Nanobody design against the bacterial molybdopterin synthase sulfur carrier subunit

The starting design is a nanobody (VHH) of 113 residues that sits across a strand and a helix of this protein, using all three binding loops (CDR1 to CDR3) and part of its framework. Structures and outcomes are computed, not measured: each effect comes from comparing how predicted interfaces score.

Target sequence: MTVCVLIFAHLKSVLGADALTLSQPEGATVRDLLHQLQEVYPALTPWLESTRVAVNREYATLDTLLHHGDEVALIPPVSGG

Starting design: DVQLQASGGGSVQAGGSLRLSCVASQNDSYISAMGWYRQVPGSQRERVALIPQVHPIYAGSVEGRFTISRDNAKNSIYLQMNNLKPEDSAVYYCRAFASGSYWGQGTQVTVSS

A model of the two together, with the target as the first chain:
């Protein structure tokens, strides 16, 4: 299966991209996706600890299951909150 | 599923060059990234070079000497290794990130001083 990872805020500058396409095994979770992101895009690693994840515009947990065609947003923290 | 066939290893003198090739069979899966890892006996496998959808990434010890390239039409990657050093001697493994993580069987690189 494939998912579309949407990149926001300063993460765009870190990667030089605003979207990525990633392949995952069937039954993969947000946790599995974040692990692959760190493997494939190590420049993200310092920011992922504080980054929230949304799947199809809903905030997700690390155990949220992913499905083919899901849109996974990487939402870094809002400064000054 | 992805099967990986690596080739191009061998023995060279220090300062020499080698070119590794890795071909992915079964091109019906989207491959997110491909790369090269290496392992010296008694050590863990380390990332040497990776080519994702954006800029290639290199281990600091090989930057400026190694170049990874990708041919999407052939589902292949290459590693051009220039100015080889004895510490580059290792088994080199091709890896692909697709519906799973897939590894080739490795190819030996030996650099003699």
């Amino acid at each position: 299966m494939t998912v579309c990872v949407l990149i926001f805020a300063h993460l765009k500058s870190v990667l030089g991209a605003d979207a990525l396409t990633l392949s995952q095994p069937e039954g993969a979770t947000v946790r599995d996706l974040l692990h692959q992101l760190q493997e494939v895009y190590p420049a993200l690693t310092p920011w992922l600890e504080s980054t929230r994840v949304a799947v199809n515009r809903e905030y997700a947990t690390l155990d949220t299951l992913l499905h083919h065609g899901d849109e996974v947003a990487l939402i870094p923290p809002v400064s000054g909150g | 599923d992805v099967q990986l066939q690596a080739s191009g290893g061998g023995s060279v003198q220090a300062g020499g060059s080698l070119r590794l090739s890795c071909v992915a069979s079964q091109n019906d899966s989207y491959i997110s990234a491909m790369g090269w890892y290496r392992q010296v006996p008694g050590s863990q496998r380390e990332r040497v070079a990776l080519i994702p959808q954006v800029h290639p990434i290199y281990a600091g010890s090989v930057e400026g000497r190694f170049t990874i390239s990708r041919d999407n039409a052939k589902n292949s990657i290459y590693l051009q290794m220039n100015n080889l050093k004895p510490e580059d001697s290792a088994v080199y493994y091709c890896r692909a990130f697709a519906s799973g993580s897939y590894w080739g069987q490795g190819t030996q690189v030996t650099v003699s001083s």

Numbering is sequential along each chain, and residues belong to the nanobody unless marked as the target's. In CDR1, Y30 and S32 meet the strand at target T21 to S23. In CDR2, P52, Q53 and V54 gather around target Y41, with I57 on target P42. A33, L50 and F97 cover target V40, while R95 forms a salt bridge with target E39. Each design is compared with the reference, the best design so far.

1. What does Y30N+I57L do, with one mutation in CDR1 and one in CDR2? Result: It scores below the starting design, which remains the reference. Y30 rests on target T2 and T21 and makes a backbone hydrogen bond to target S23, while I57 touches target P42. Asparagine offers less nonpolar surface and leucine branches differently, but the variant has no reliable predicted placement, and either mutation could be responsible.

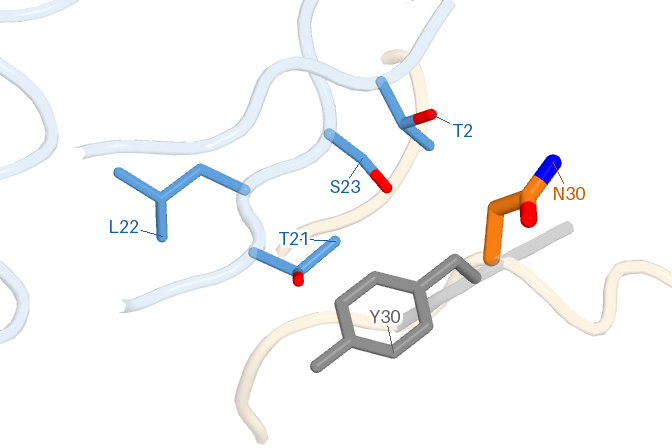
Y30N beside target T2, T21, L22 and S23, with the old side chain gray, the new one orange and target residues blue. Throughout, dashed lines are the polar contacts of just the one model drawn; some don't hold up in repeat predictions, and the text doesn't count them.

2. How does S99D, a negative charge in CDR3, affect the design? Result: It scores about level with the reference and is not kept. Serine and aspartate both only graze target S23, Q24 and P25, so the charge has no evident partner. Framework Y37 gains a hydrogen bond to target E39, without a clear overall benefit.

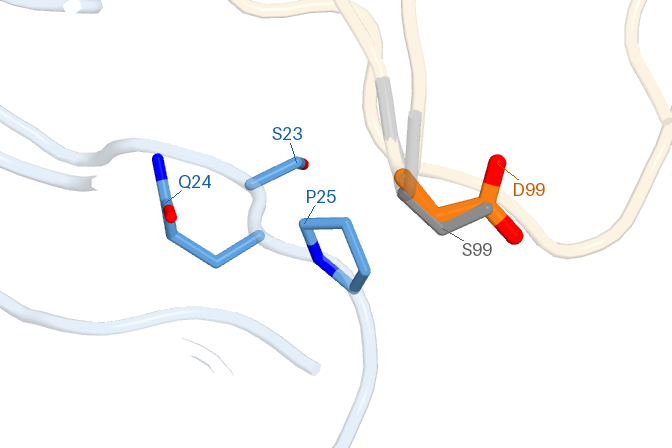
S99D near target S23, Q24 and P25.

3. What happens with Y30L+S32N in CDR1? Result: This design is a better predicted binder and becomes the reference. L30 trades tyrosine's contact with target T2 for one with target L22, keeping target T21 and the backbone bond to target S23. N32 retains serine's contact with target L22 and its hydrogen bond to the target S23 backbone, and its longer amide also bonds to target Q36. Linking strand and helix may be the advantage, although the two mutations cannot be separated. R47 loses its bond to the target E39 backbone.

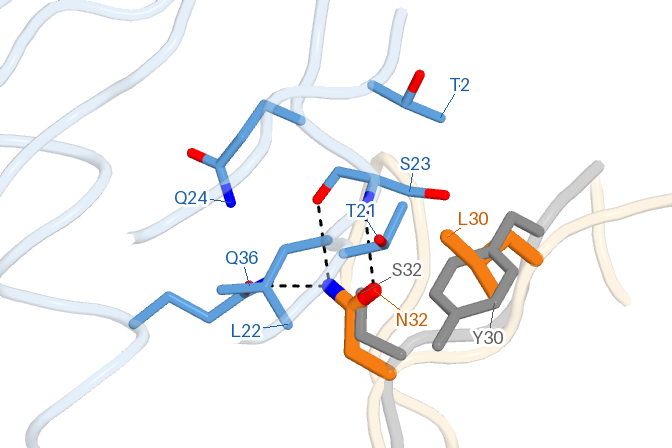
Y30L+S32N with target T2, T21 to Q24 and Q36.

4. What comes of V54T+A98R, in CDR2 and CDR3? Result: The score is essentially unchanged, and neither mutation is carried forward. T54 stays against target Y41 and adds a hydrogen bond to the target L15 backbone. R98 simply keeps alanine's bond to target Q36, made through the main chain. S99 gains contact with target P25 while Q53 leaves target L20, so small gains and losses may cancel.

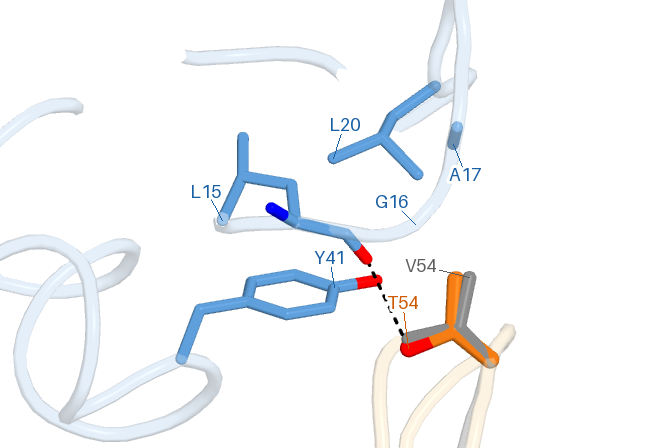
V54T among target L15, G16, A17, L20 and Y41.

5. How does P52N in CDR2 compare? Result: It scores above the reference and replaces it. Proline lies against target Y41 but cannot donate a hydrogen bond. Asparagine keeps that contact and bonds to the target V40 backbone, a plausible source of the gain. Nearby, V54 picks up target G16 and Q53 loses target L20.

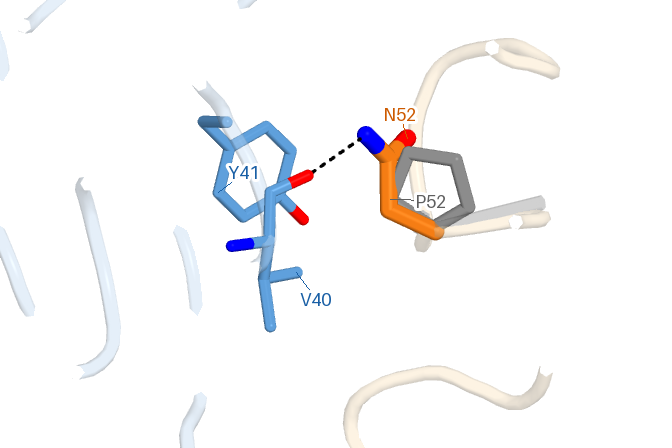
P52N beside target V40 and Y41.

6. What is the effect of S29L in CDR1? Result: It makes no appreciable difference, and S29 stays. Neither serine nor leucine holds a lasting contact with the target, so the added nonpolar surface appears to have nothing to lie against.

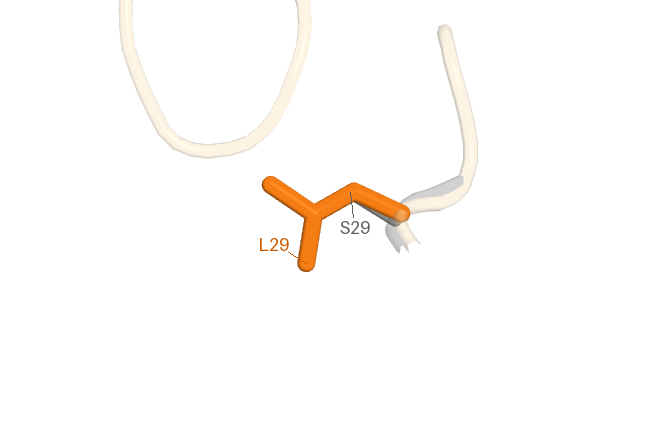
S29L, with no target residue close enough to draw.

7. How does N32D+A33I, at adjacent CDR1 positions, fare? Result: It scores far below the reference and is dropped. The prediction no longer settles on a binding position. Aspartate lacks the donor group of N32, which bonds to the target S23 backbone and target Q36, and isoleucine may crowd target V40, where the small A33 fits. Either or both could explain the loss.

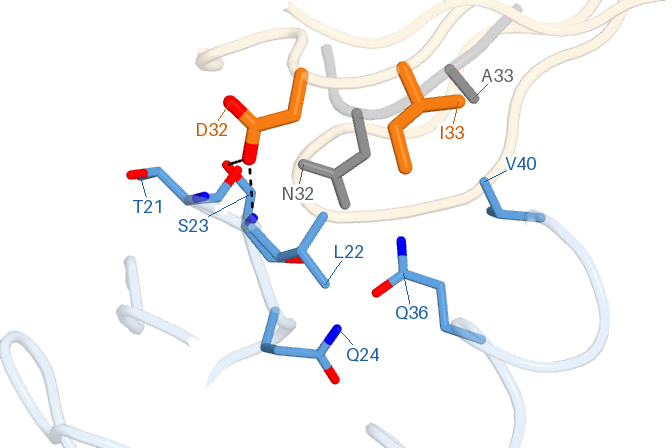
N32D+A33I with target T21 to Q24, Q36 and V40.

8. What follows from N32L+N52W, in CDR1 and CDR2? Result: The design is a much poorer predicted binder and is set aside. Its placement is too uncertain to give new contacts. Leucine cannot reproduce the side-chain hydrogen bonds of N32, and tryptophan is probably bulky for the spot where N52 meets target V40 and Y41. This pair does not reveal each mutation's share.

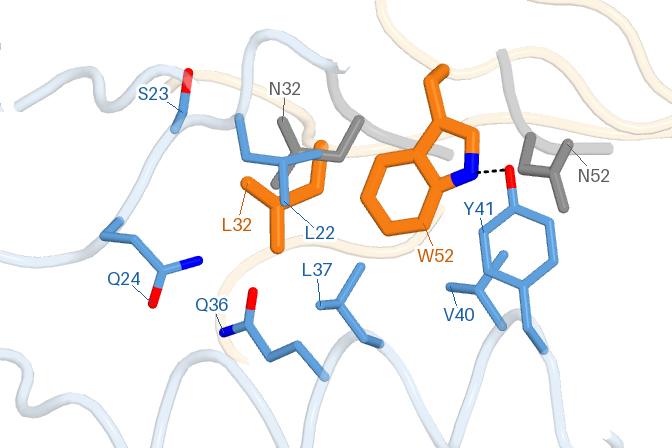
N32L+N52W with target L22 to Q24, Q36, L37, V40 and Y41.

9. What does N32Y+F97P do, in CDR1 and CDR3? Result: The pair is expected to hurt greatly, so the reference stands. No dependable complex emerges. Tyrosine puts a large ring where N32 links target S23 and Q36. Proline removes the ring that F97 lays across target Q36, E39 and V40, and may also bend the loop. Both are plausible causes.

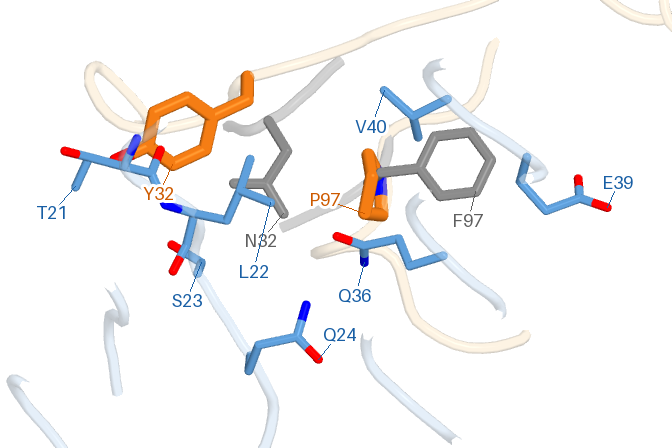
N32Y+F97P laid onto the earlier design's pose, with target T21 to Q24, Q36, E39 and V40.

10. How does CDR2 respond to N52D+V54D? Result: The design falls far below the reference and is discarded. D52 still touches target Y41 and now hydrogen-bonds to it, but the bond to the target V40 backbone is gone. D54 gives up valine's contacts with target G16 and Y41, and Q53 loses its bonds to target T21 and Y41. Two nearby negative charges, costly to bury, may unsettle the loop.

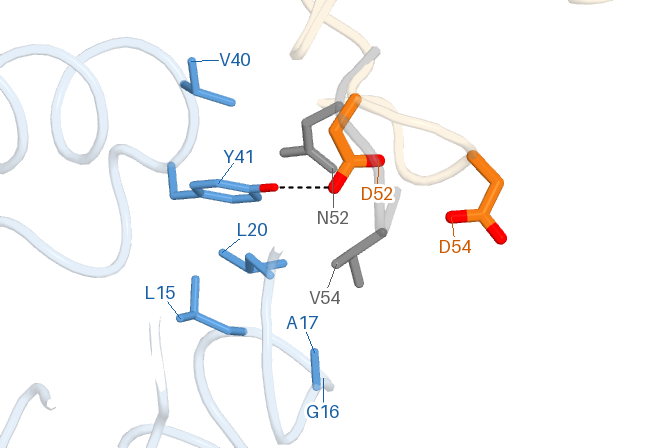
N52D+V54D with target L15 to A17, L20, V40 and Y41.

11. What about N32G+N52L, in CDR1 and CDR2? Result: Predicted binding is much poorer, and neither mutation is retained. The model cannot place this variant with confidence. Glycine has no side chain and leucine no polar group, so neither can supply the amide bonds to target S23, Q36 and V40. That shared loss is a likely, though unproven, explanation.

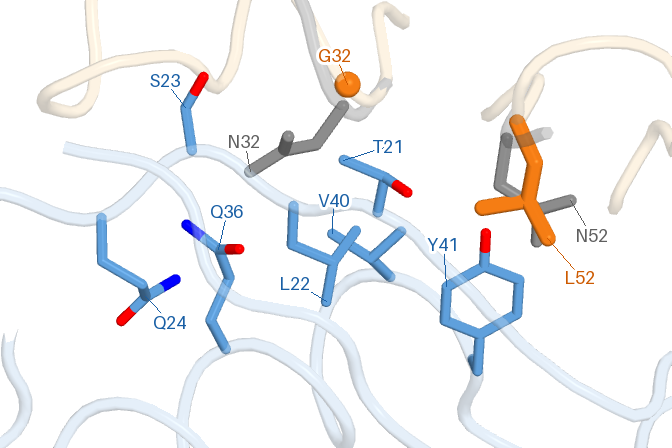
N32G+N52L laid onto the earlier design's pose, with target T21 to Q24, Q36, V40 and Y41.

12. How does L50Y+N52H, both in CDR2, score? Result: It lands far below the reference, which is unchanged. In the reference, L50 touches target V40 and N52 bonds to that residue's backbone. Two rings may crowd this spot, and histidine presents its polar atoms differently from asparagine, but there is no trustworthy pose to confirm either idea.

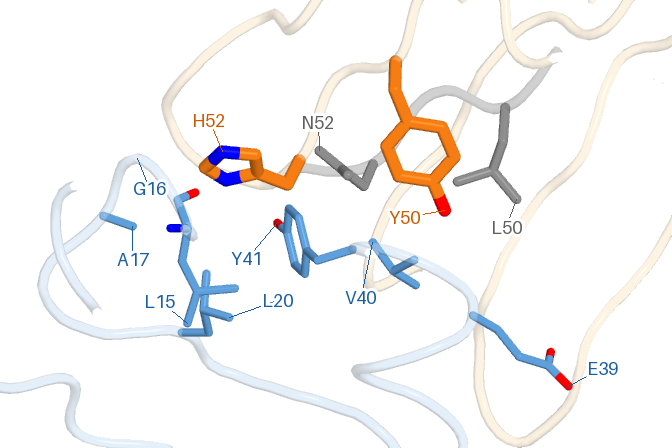
L50Y+N52H with target L15 to A17, L20 and E39 to Y41.

13. What does L50F do by itself in CDR2? Result: It is a poorer predicted binder and is not adopted. Phenylalanine contacts target V40 just as leucine does, gaining no new partner, while V54 loses target G16. The larger, flatter side chain may fit less well here.

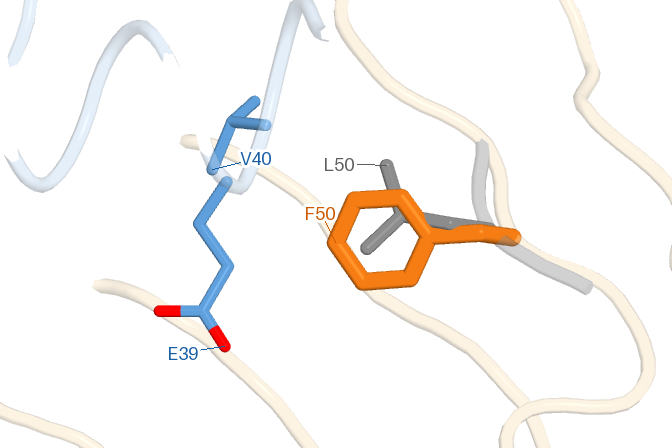
L50F beside target E39 and V40.

14. And L50Y alone? Result: It scores below the reference, so L50 stays. Tyrosine also rests on target V40, and the contacts do not explain the decline. Taken with L50F, it suggests that leucine's shape suits this site better than a ring. The loss is smaller than in design 12, implying that N52H adds harm there.

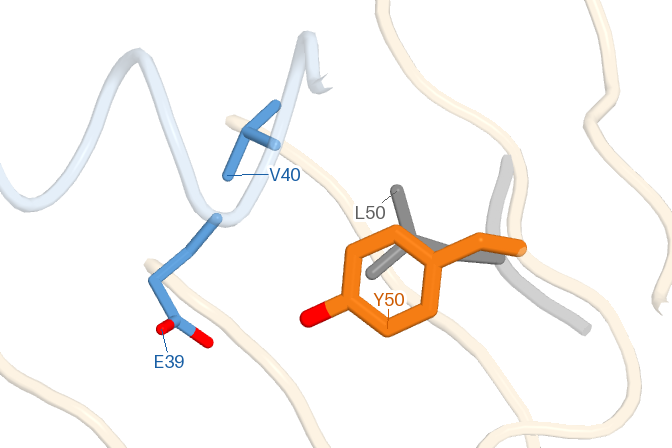
L50Y beside target E39 and V40.

15. What is the effect of A98S+S99D in CDR3? Result: The pair is expected to help, and this design becomes the reference. Before and after, position 98 only brushes target S23, Q24 and Q36, and position 99 only brushes target S23, Q24 and P25, so the contacts offer no explanation. S99D alone is neutral on the starting design, but A98S is not tested alone, so the credit stays with the pair.

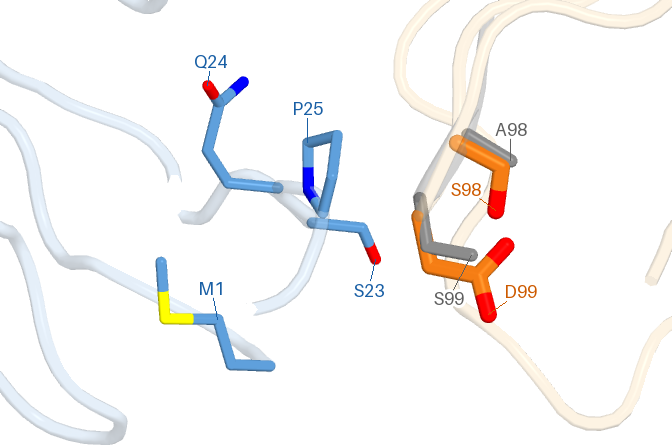
A98S+S99D near target M1, S23, Q24 and P25.

16. What happens with R95I in CDR3? Result: It scores far below the reference and is rejected. Isoleucine is shorter and uncharged, so it cannot make arginine's salt bridge with target E39, and the nanobody no longer docks convincingly. Since only one residue changes, this charge pair is probably an anchor of the interface.

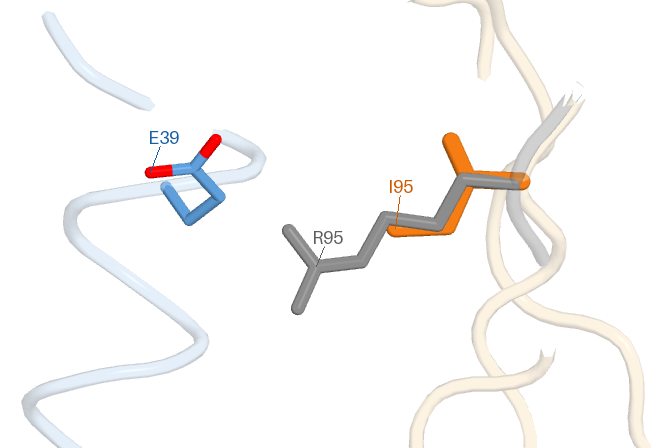
R95I laid onto the earlier design's pose, with target E39.

17. How does S29D+N32I in CDR1 fare? Result: It is expected to hurt, and the reference holds. D29 loses serine's faint touch on target S23. I32 lies against target L22 and Q36 but makes neither of asparagine's hydrogen bonds. L30 loses target L22 and its backbone bond to target S23, and F97 loses target Q36. D99 gains a backbone bond to target S23, apparently too little to compensate. The pattern points toward N32I without isolating it.

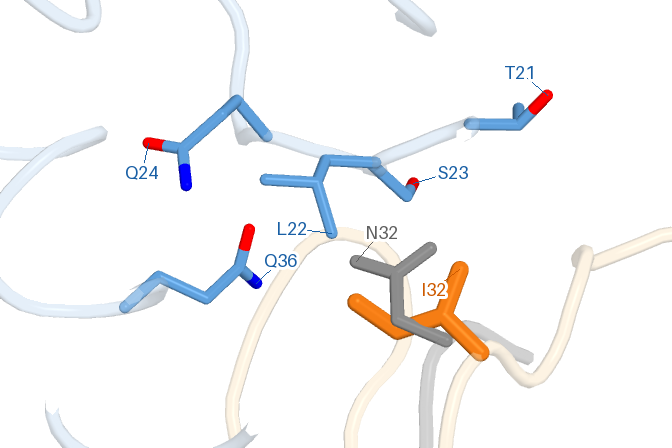
N32I with target T21 to Q24 and Q36.

18. What does N32L do alone in CDR1? Result: It is a much poorer predicted binder and is not kept. Of asparagine's partners, leucine retains only target L22, and both hydrogen bonds vanish. L30 again loses target L22 and S23, and Q53 loses its backbone bond to target Y41, although S98 gains one to target Q36. The polar contacts at position 32 appear to hold neighboring residues in place too.

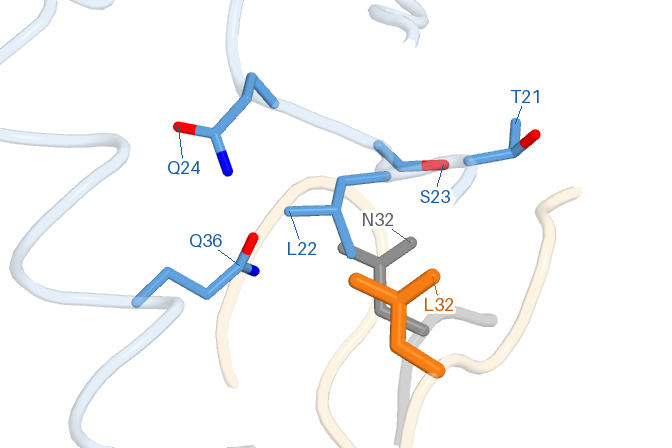
N32L with target T21 to Q24 and Q36.

The best design overall is design 15, which carries Y30L+S32N+P52N+A98S+S99D. It scores far above the start, with a confidently predicted interface.

Final design: DVQLQASGGGSVQAGGSLRLSCVASQNDSLINAMGWYRQVPGSQRERVALINQVHPIYAGSVEGRFTISRDNAKNSIYLQMNNLKPEDSAVYYCRAFSDGSYWGQGTQVTVSS

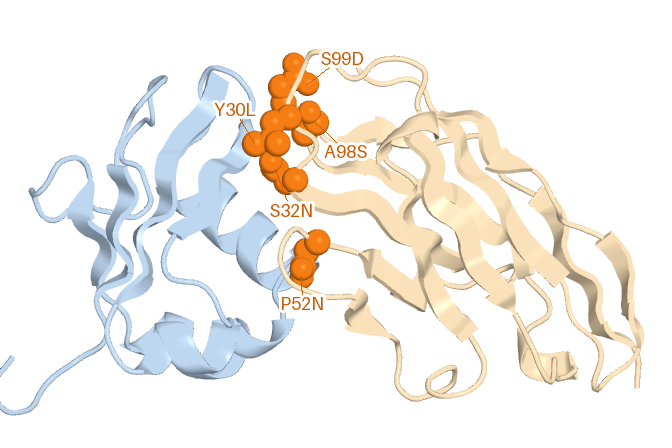
The whole final complex, with the target pale blue, the nanobody pale orange and side chains that differ from the start as orange spheres.

For this target, the predictions favor precise polar contacts set among closely fitting nonpolar ones. N32 bridges the target S23 backbone and target Q36, N52 bonds to the target V40 backbone, and R95 pairs with target E39. In the final model, framework Y37 and R47 also engage target E39, while Q53 bonds to target T21 and Y41. Compact, neutral amides at 32 and 52 and a positive charge at 95 have the clearest support.

Around these, the favored design places L30 on target T21 and L22, and a small A33, an aliphatic L50 and an aromatic F97 on target V40. V54 covers target G16 and Y41, and I57 meets target P42. Of these, only position 50 is tested alone. At the margin, position 29 tolerates leucine, and S98 with D99 is favored for reasons the contacts leave open.

The predictions argue against a nonpolar side chain at 32 or 95, aromatic rings at 50, and paired negative charges at 52 and 54. Every replacement of N32 or N52 tried here scores below its reference, though most come with a second mutation.